Interviewer: The target is a DUF5675 family protein from Limnobacter, possibly one domain of it. Target sequence: MTEGYIIYVNRRWQTSESTISDFYIEGTDLKGYVLEEKGPSSAQARMQLRIPVGEYNLVWHRGGRFGKQVPKLFNAQVSPGRLILIHPGNDAKDTEGCLIVGQSRKVNRVEGSKLKFDQLMKLLEPTDLSKSKLIISEDFQ
The binder is a nanobody, numbered sequentially along the chain. Starting sequence: DVQLVESGGGLVQPGGSLRLSCAASESISNILFLAWYRQGPGEQRELVAVILNNGRKIYADSVKGRFTISRDNAKNMVYLLMSNLRPEDTAVYYCNRDIDGPWGQGTQVTVSS

Modelled complex:
């Protein structure tokens, strides 16, 4: 029996192009950064805007170009059909509403994304992902 | 902090036009985005239009081609020009900005024959 994790994503920096958060996972040493679309927040499809703050469920999505399953976020406001995924990438043009994890941040980008993503998948893959949660909050400077 | 006050709502017939105003208590020139939202009876607040500080505008599909957002930095004003209004546009309209702040009272728009 494997319990789930809670991934805390706290939005800290924003520009007209993107949003960057720090993240950590309670009970582990795993932390880093998340790159998302620019604000304002919206649950609406095709707005090219970040998703609302709040608590999200996680489910595996068998991703096309990533070659293996990736986590997908959803809740009462944001449908699973929105395809909001956690995946590797480098800059704001790669987000498309998704959460791009990284080891370090720069303006409008994250770096070390594949390494951080692989670390996250190593933690999550042995678990029942449906027991994990992701919580987005905001504390912009 | 910046206070935003909505005005310009009213009762209008279907097909009519209305211009909403949002007055800011301080300069808006450095605010990354300003946006209009609306909330119909028994509904969740939804995003209607956004204007970013670089001038880009983003609209919800339901209002594209009918609504226009604009800003006047000299007057610290944001506007929403609504044309070809429909009964489903009936809502309380709110403006808001790029960081957390309290929502204002909003301004009621009622589209009815």
């Amino acid at each position: 029996m494997t319990e789930g994790y809670i991934i805390y994503v706290n939005r800290r920096w924003q520009t007209s192009e993107s949003t960057i958060s720090d993240f950590y996972i309670e009970g582990t040493d795993l932390k880093g950064y998340v790159l998302e679309e620019k604000g304002p927040s919206s649950a609406q499809a095709r707005m090219q805007l970040r998703i609302p703050v709040g608590e999200y469920n996680l489910v595996w999505h068998r991703g096309g170009r990533f070659g293996k399953q990736v986590p997908k976020l959803f809740n009462a406001q944001v449908s699973p059909g929105r395809l909001i995924l956690i995946h590797p990438g480098n800059d704001a043009k790669d987000t498309e509403g998704c959460l791009i994890v990284g080891q370090s941040r720069k303006v409008n980008r994250v770096e070390g994304s594949k390494l951080k993503f692989d670390q996250l998948m190593k933690l999550l893959e042995p678990t029942d992902l449906s027991k994990s949660k992701l919580i987005i909050s905001e504390d912009f400077q | 902090d910046v206070q935003l006050v909505e005005s310009g709502g009213g009762l209008v017939q279907p097909g009519g036009s209305l211009r909403l105003s949002c007055a800011a208590s301080e300069s808006i020139s450095n605010i990354l985005f300003l946006a209009w939202y609306r909330q119909g009876p028994g509904e969740q607040r939804e995003l209607v239009a956004v204007i970013l500080n670089n001038g880009r505008k983003i609209y919800a599909d339901s209002v594209k081609g009918r609504f226009t957002i604009s800003r006047d930095n000299a007057k610290n004003m944001v506007y929403l020009l609504m044309s070809n209004l429909r009964p489903e546009d009936t809502a309380v309209y709110y403006c808001n900005r790029d960081i957390d702040g309290p929502w204002g009272q909003g301004t009621q728009v009622t589209v009815s024959s």
What does the site look like?

Designer: It is mostly loops, with Gln14, Thr15 and Glu138 on strands. The target offers greasy or flat surface at Pro40, Met47, Leu49, Val53 and Phe140, positive charge at Lys38 and Arg50, and negative charge at Glu138. On the nanobody, CDR1 places Leu32 against the target's Gln14 and Thr15, and Phe33 against Gly39 and Pro40. In CDR2, Val50 meets Pro40, Leu52 lies against Ser16 and Lys38, and Arg56 sits near the like-charged Lys38. Framework Leu47 touches Pro40 and Met47. In CDR3, the backbone of Asp98 hydrogen-bonds to Gln14, while Asp100 sits near the like-charged Glu138. All of this, structures and binding effects alike, is computed; none of it has been measured.

Interviewer: Take V50I, in CDR2. What does one extra carbon do?

Designer: Predicted binding is greatly reduced, so Val50 stays. In the reference, Val50 rests on the target's Pro40. The mutant has no pose reliable enough to read contacts from. Both side chains are greasy and similar in size, so the known contacts don't explain so large a drop.

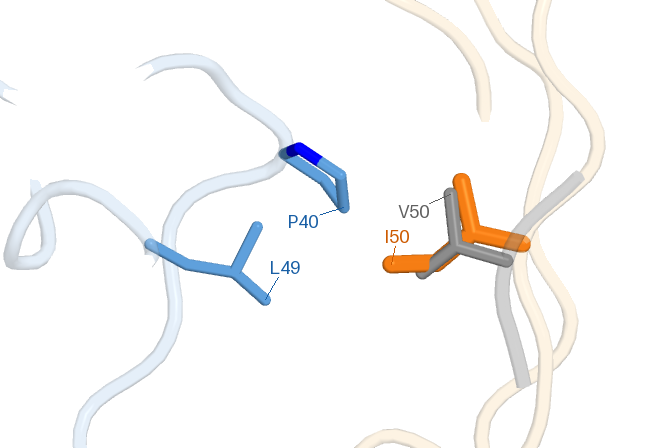
V50I in close-up, with the old side chain in gray, the new one in orange and the target's Pro40 and Leu49 in blue. Here and below, any dashes link polar atoms that lie close in one sampled model; the text follows the consensus of the predictions, so the two can differ.

Interviewer: What about F33D, in CDR1?

Designer: That mutation greatly reduces predicted binding, and the reference is unchanged. Phe33 lays an aromatic ring on the target's Gly39 and Pro40. With aspartate there, the model settles on no trustworthy pose. A likely reason is that a small, charged side chain is a poor substitute for a ring against proline.

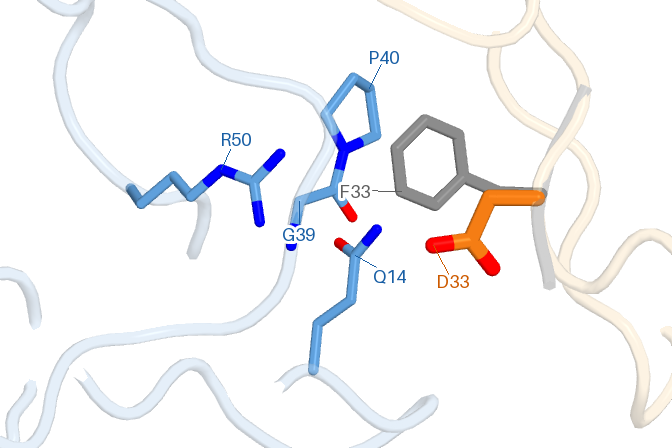
F33D, with the mutant laid onto the reference's pose, near the target's Gln14, Gly39, Pro40 and Arg50.

Interviewer: And L52W, in CDR2?

Designer: Predicted binding is improved, and Trp52 joins the reference. Leu52 touches the target's Ser16 and Lys38. Trp52 keeps both, reaches Leu49 as well, and its side chain hydrogen-bonds to the backbone of Gly39. The larger aromatic surface plausibly accounts for the gain, even though Asp98 now also lies close to the like-charged Glu138.

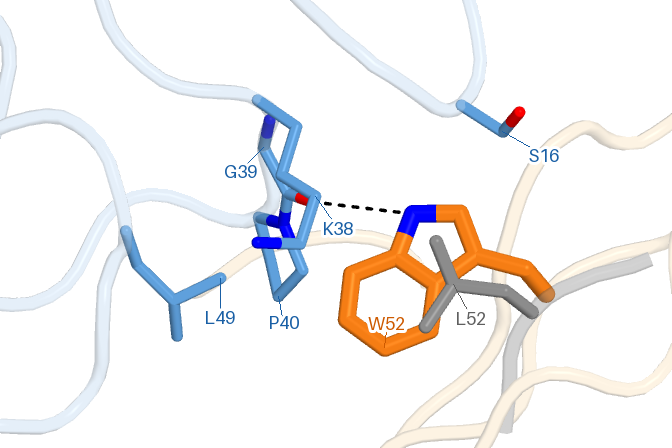
L52W beside the target's Ser16, Lys38, Gly39, Pro40 and Leu49.

Interviewer: Now a mutant with four changes: F33Y + W52L + Y59K + D98Y. How does it compare?

Designer: It has reduced predicted binding, so none of the four is kept. Tyr33 holds on to the target's Gly39 and Pro40 and adds a hydrogen bond to Arg50. Leu52 gives up the contacts with Leu49 and Gly39. Residue 59 only grazes Met47 either way. In CDR3, Asp98 makes a salt bridge with Arg50, a side-chain hydrogen bond to the backbone of Ser41 and contact with Pro40; Tyr98 has no lasting contact. Losing the Trp52 surface and the Asp98 charge pairing may both matter, but the mutations aren't separated.

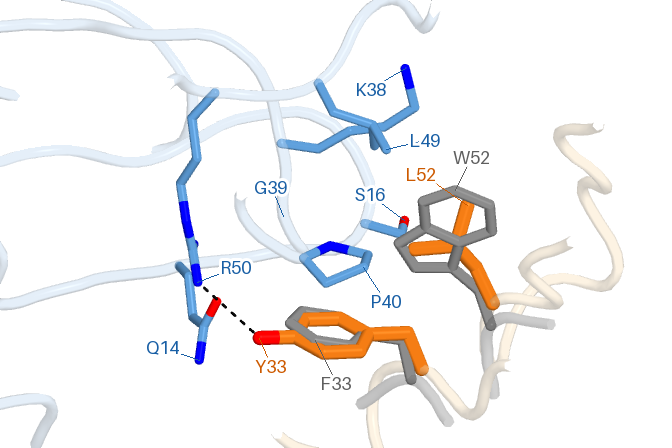
W52L and F33Y, with the target's Gln14, Ser16, Lys38, Gly39, Pro40, Leu49 and Arg50 drawn.

Interviewer: What happens with L34M + K57T + I58Q + I99S?

Designer: Predicted binding is improved, and all four mutations enter the reference. Residues 34 in CDR1 and 57 in CDR2 have no lasting target contact before or after. Ile58 only grazes the target's Met47, whereas Gln58 lies against it and its side chain hydrogen-bonds to Met47's backbone. In CDR3, residue 99 moves from Ser41 to Phe140. Elsewhere, Ala35 gains Pro40, Tyr37 gains a hydrogen bond to Ser41's backbone, and Gln44 gains Gln77; Leu47 loses Met47, and Arg56 loses its bonds to Ser16 and Glu17. Glutamine's polar side chain is a plausible contributor, though the credit can't be divided.

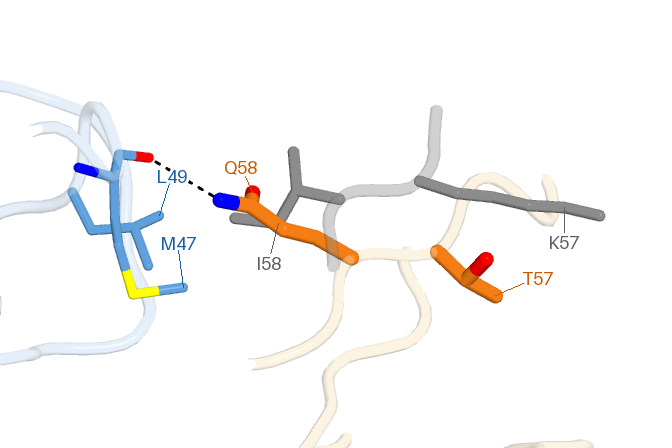
I58Q and K57T near the target's Met47 and Leu49.

Interviewer: How does F33L + D100L behave?

Designer: Here predicted binding is reduced, and the reference stands. Leu33 keeps the target's Pro40 but loses Gly39. Asp100, in CDR3, touches Ser41 and Val53, with a side-chain hydrogen bond to Val53's backbone and a backbone one to Glu138; Leu100 merely grazes Glu138. Arg56 gains a bond to Ser16's backbone, while Ala35, Tyr37 and Trp52 each lose a contact. Leucine can't replace Asp100's polar bonds, which may contribute, but the two mutations come as a pair.

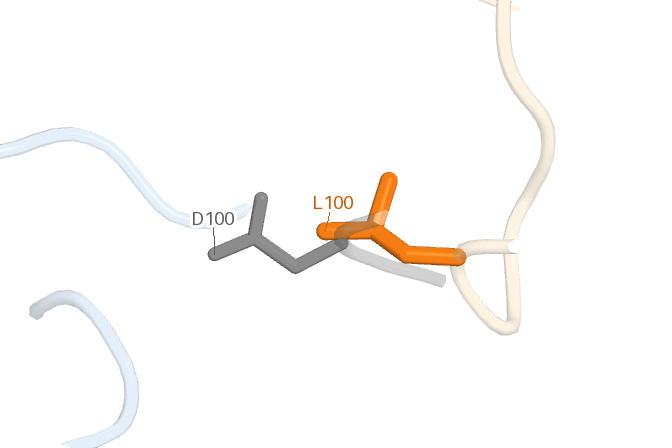
D100L, with the old binder laid onto the new pose and no target residue close enough to be drawn.

Interviewer: And F33V + R56N + Q58R + Y59F?

Designer: The mutant's predicted binding is reduced, so the reference keeps its residues. Val33 touches the target's Pro40 but not Gly39. Arg56 goes from grazing Lys38 to Asn56 with no lasting contact. Arg58 still bonds to Met47's backbone and adds Gln48, but it sits near Lys38; Phe59, like Tyr59, only grazes Met47. Leu47, Asn54 and Asp61 pick up contacts, whereas Ala35, Tyr37 and Gln44 lose theirs. Placing one positive charge near another may hurt, though no mutation is isolated.

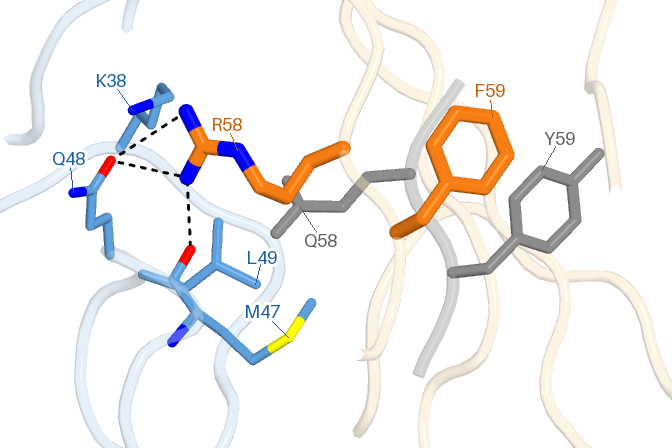
Q58R and Y59F, with the target's Lys38, Met47, Gln48 and Leu49 drawn.

Interviewer: What does F33P do on its own?

Designer: Predicted binding is greatly reduced, and Phe33 remains. Its contacts with the target's Gly39 and Pro40 have no readable counterpart, because the mutant yields no dependable pose. Proline lacks the aromatic ring and is conformationally stiff, either of which could be the cause.

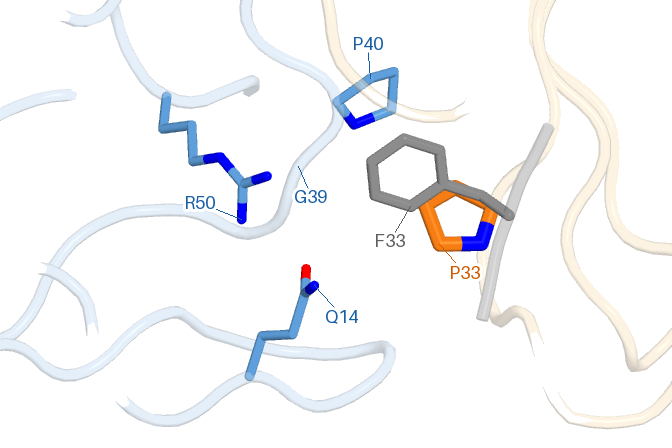
F33P near the target's Gln14, Gly39, Pro40 and Arg50.

Interviewer: D100V is a single CDR3 mutation. How does it fare?

Designer: Predicted binding is essentially unchanged, and the reference keeps Asp100. Val100 gives up the contacts with the target's Ser41 and Val53 and the backbone bond to Glu138, and just grazes Phe140. Trp52 loses Pro40, and Asp98 loses its backbone bond to Arg50. In return, Asp61 bonds to Gln44 and Ser99 to Arg50. Removing a negative charge from the neighborhood of Glu138 may also help offset the losses.

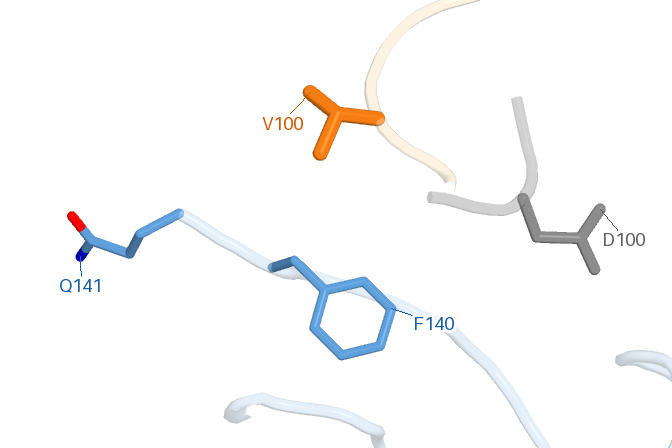
D100V, with the old binder laid onto the new pose, near the target's Phe140 and Gln141.

Interviewer: What about F33L + Q58L + D98S + D100W?

Designer: This combination greatly reduces predicted binding and is dropped. It puts several contacts at risk: Phe33 on the target's Gly39 and Pro40, Gln58 on Met47, the backbone bonds from Asp98 to Gln14 and Arg50, and Asp100's links to Ser41, Val53 and Glu138. No convincing pose emerges, so the new contacts can't be read. Two polar or charged side chains become greasy ones, which may be part of the problem, but the blame can't be assigned.

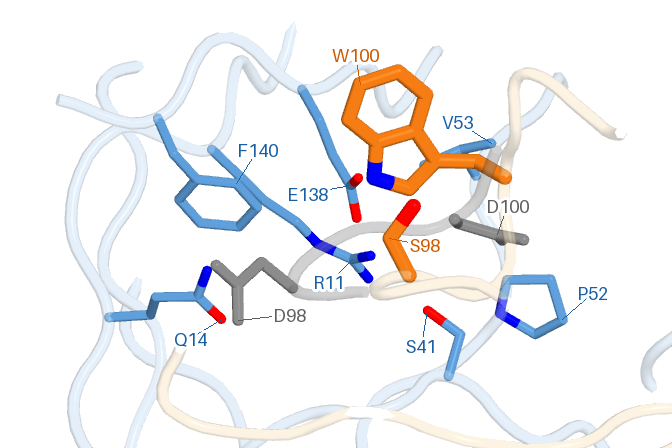
D100W and D98S, with the mutant laid onto the reference's pose, near the target's Arg11, Gln14, Ser41, Pro52, Val53, Glu138 and Phe140.

Interviewer: And V50Y + W52Y + D98Y + D100I?

Designer: Predicted binding is reduced, and the reference holds. Tyr50 keeps the target's Pro40 and adds Leu49. Tyr52 touches Ser16, Lys38 and Gly39, with a side-chain bond to Gly39's backbone, but loses Pro40 and Leu49. Tyr98 only grazes Gln14, without Asp98's backbone bonds, and Ile100 has no lasting contact. Arg56 gains contacts with Ser16 and Lys38, while Gln58 loses its bond to Met47. The weakened CDR3 contacts may outweigh the CDR2 gains; the data don't separate them.

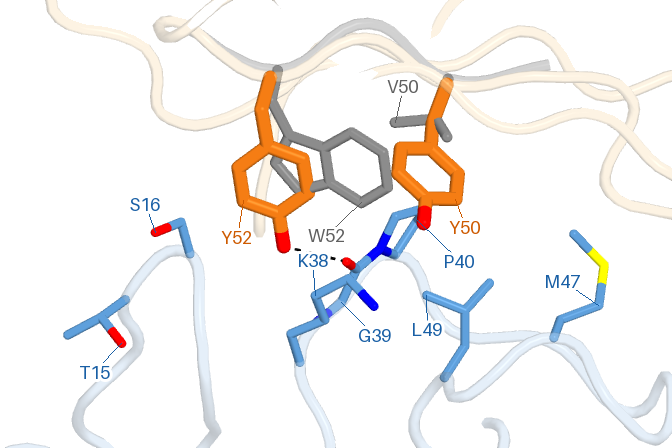
W52Y and V50Y, with the target's Thr15, Ser16, Lys38, Gly39, Pro40, Met47 and Leu49 drawn.

Interviewer: How does Q58V + S99G come out?

Designer: Predicted binding is greatly reduced, so Gln58 and Ser99 stay. Val58 still lies against the target's Met47 but loses the hydrogen bond to its backbone, and Gly99 loses Phe140. Ala35, Tyr37 and Gln44 also lose their contacts, while Leu47 regains Met47 and Arg56 regains Ser16 and Glu17. Valine can't form glutamine's side-chain hydrogen bond, a plausible part of the loss, but the pair is tested only together.

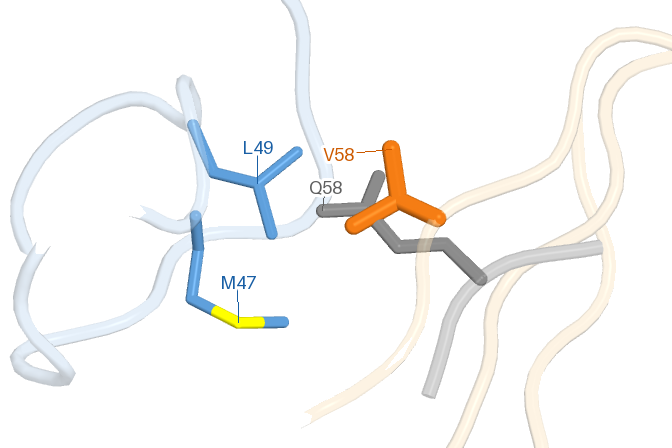
Q58V near the target's Met47 and Leu49.

Interviewer: What about I31F + N54S, one change in CDR1 and one in CDR2?

Designer: This mutant has improved predicted binding, and both mutations join the reference. Neither position has a lasting target contact before or after, so the contacts don't explain the gain, and nothing shows which mutation matters.

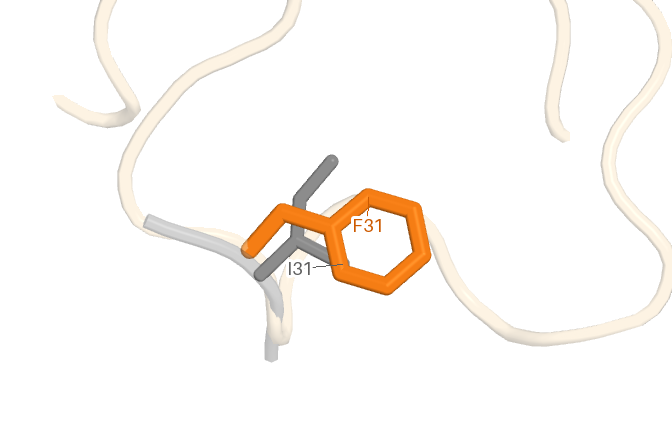
I31F, with no target residue close enough to be drawn.

Interviewer: And F33E?

Designer: Predicted binding is greatly reduced, and Phe33 stays. Its ring sits on the target's Gly39 and Pro40; with glutamate, no pose is reliable. As with aspartate, an acidic side chain probably suits this proline surface badly.

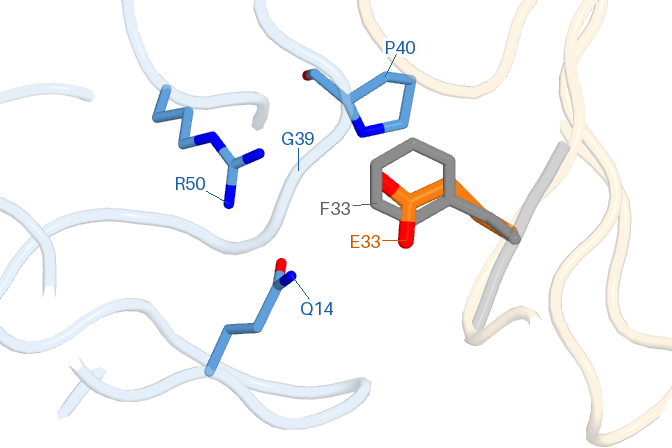
F33E near the target's Gln14, Gly39, Pro40 and Arg50.

Interviewer: What does L32T + D100S do?

Designer: It leaves predicted binding reduced, and the reference doesn't change. Thr32 still touches the target's Gln14 and Thr15. Asp100 now bonds through its side chain to Ser41 and to Val53's backbone; Ser100 loses both bonds but keeps Val53 contact and the backbone bond to Glu138. Trp52 gains Ser16. Threonine's smaller greasy surface and the lost bonds are both possible causes, and they aren't separated.

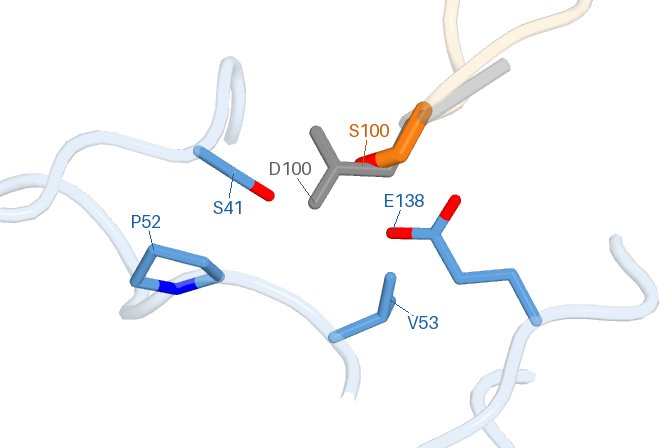
D100S beside the target's Ser41, Pro52, Val53 and Glu138.

Interviewer: And L32R, alone?

Designer: Predicted binding is reduced, so Leu32 is retained. Arg32 still touches the target's Gln14 and hydrogen-bonds to its backbone, but loses Thr15. Tyr37 gains a bond to Ser41. Replacing a greasy side chain with a charged one probably costs more than these bonds return.

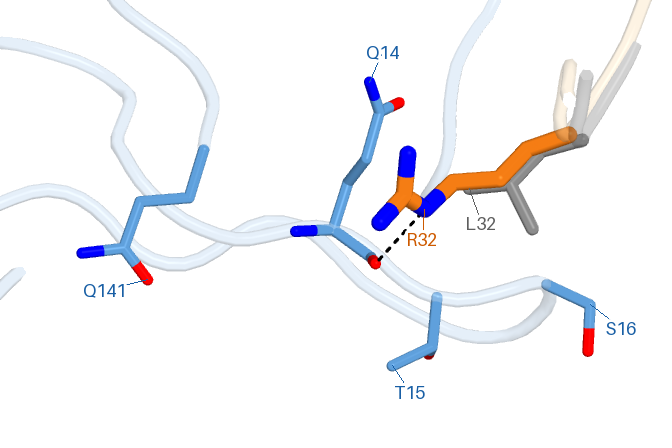
L32R near the target's Gln14, Thr15, Ser16 and Gln141.

Interviewer: How does D98N + D100T compare?

Designer: Predicted binding is greatly reduced, and both aspartates stay. Asn98 only grazes the target's Gln14, Arg50 and Glu138, without Asp98's backbone bonds to the first two. Thr100 touches Val53 and bonds to Glu138, but loses the bonds to Ser41 and Val53's backbone. Ser99 also loses Phe140. Asn98 lacks the negative charge that could favor nearby Arg50, which may contribute, but the mutations come together.

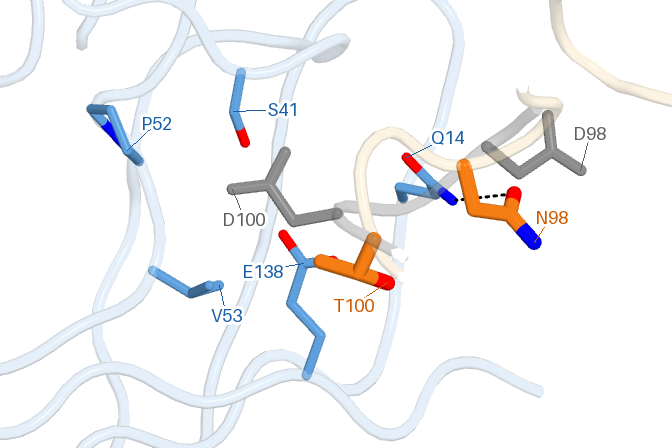
D100T and D98N, with the target's Gln14, Ser41, Pro52, Val53 and Glu138 drawn.

Interviewer: What about L32I + R56K?

Designer: Predicted binding is unchanged, and the reference keeps Leu32 and Arg56. Ile32 holds the target's Gln14 and Thr15 and adds Ser16. Arg56 sits near the like-charged Lys38, while Lys56 has no lasting contact. Leucine and isoleucine are similarly greasy, which fits the small effect.

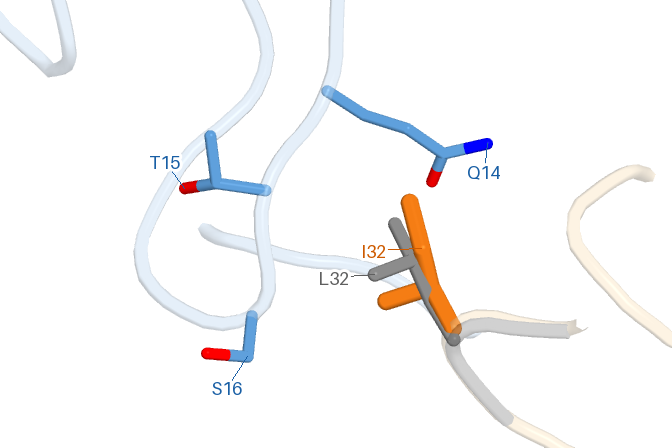
L32I beside the target's Gln14, Thr15 and Ser16.

Interviewer: So which design is best overall?

Designer: The one carrying I31F + L34M + L52W + N54S + K57T + I58Q + I99S. Its predicted binding is greatly improved over the start, with a confident modelled interface. Best design: DVQLVESGGGLVQPGGSLRLSCAASESISNFLFMAWYRQGPGEQRELVAVIWNSGRTQYADSVKGRFTISRDNAKNMVYLLMSNLRPEDTAVYYCNRDSDGPWGQGTQVTVSS

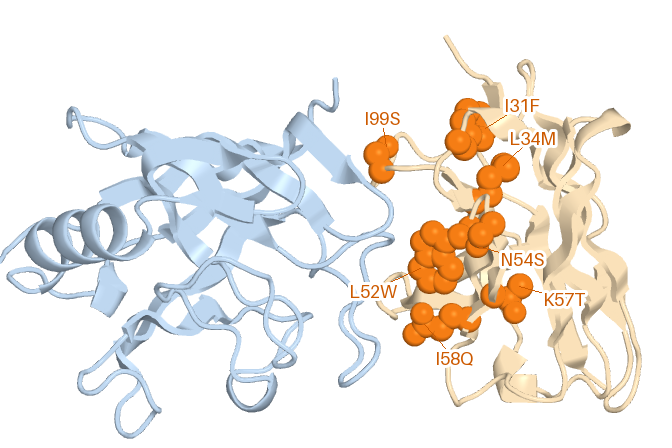
The whole complex, with the target in pale blue, the binder in pale orange and the side chains that differ from the start as orange spheres.

Interviewer: What does this target want from a binder?

Designer: The predictions favor an aromatic anchor on the target's Gly39 and Pro40. Phe33 fills that role: aspartate, glutamate and proline each fail badly alone, while tyrosine, leucine and valine appear only in mixed mutants that also lose ground. Position 52 favors a broad aromatic, with tryptophan better than leucine in a direct comparison; tyrosine is tested only in company.

Position 32 favors a greasy side chain against Gln14 and Thr15. Isoleucine seems tolerated, and arginine is best avoided. At 50, valine is the safe choice, though the harm from isoleucine is unexplained.

At 58, glutamine suits Met47, offering both contact and a hydrogen bond. Arginine, valine and leucine there all occur in weaker mutants, but never alone. In CDR3, keeping Asp98 and Ser99 looks prudent, on evidence from combinations only. Asp100 makes many contacts, yet valine alone matches it, so contact-rich doesn't mean indispensable. Finally, I31F + N54S is a reminder that a predicted gain can come from positions that never touch the target.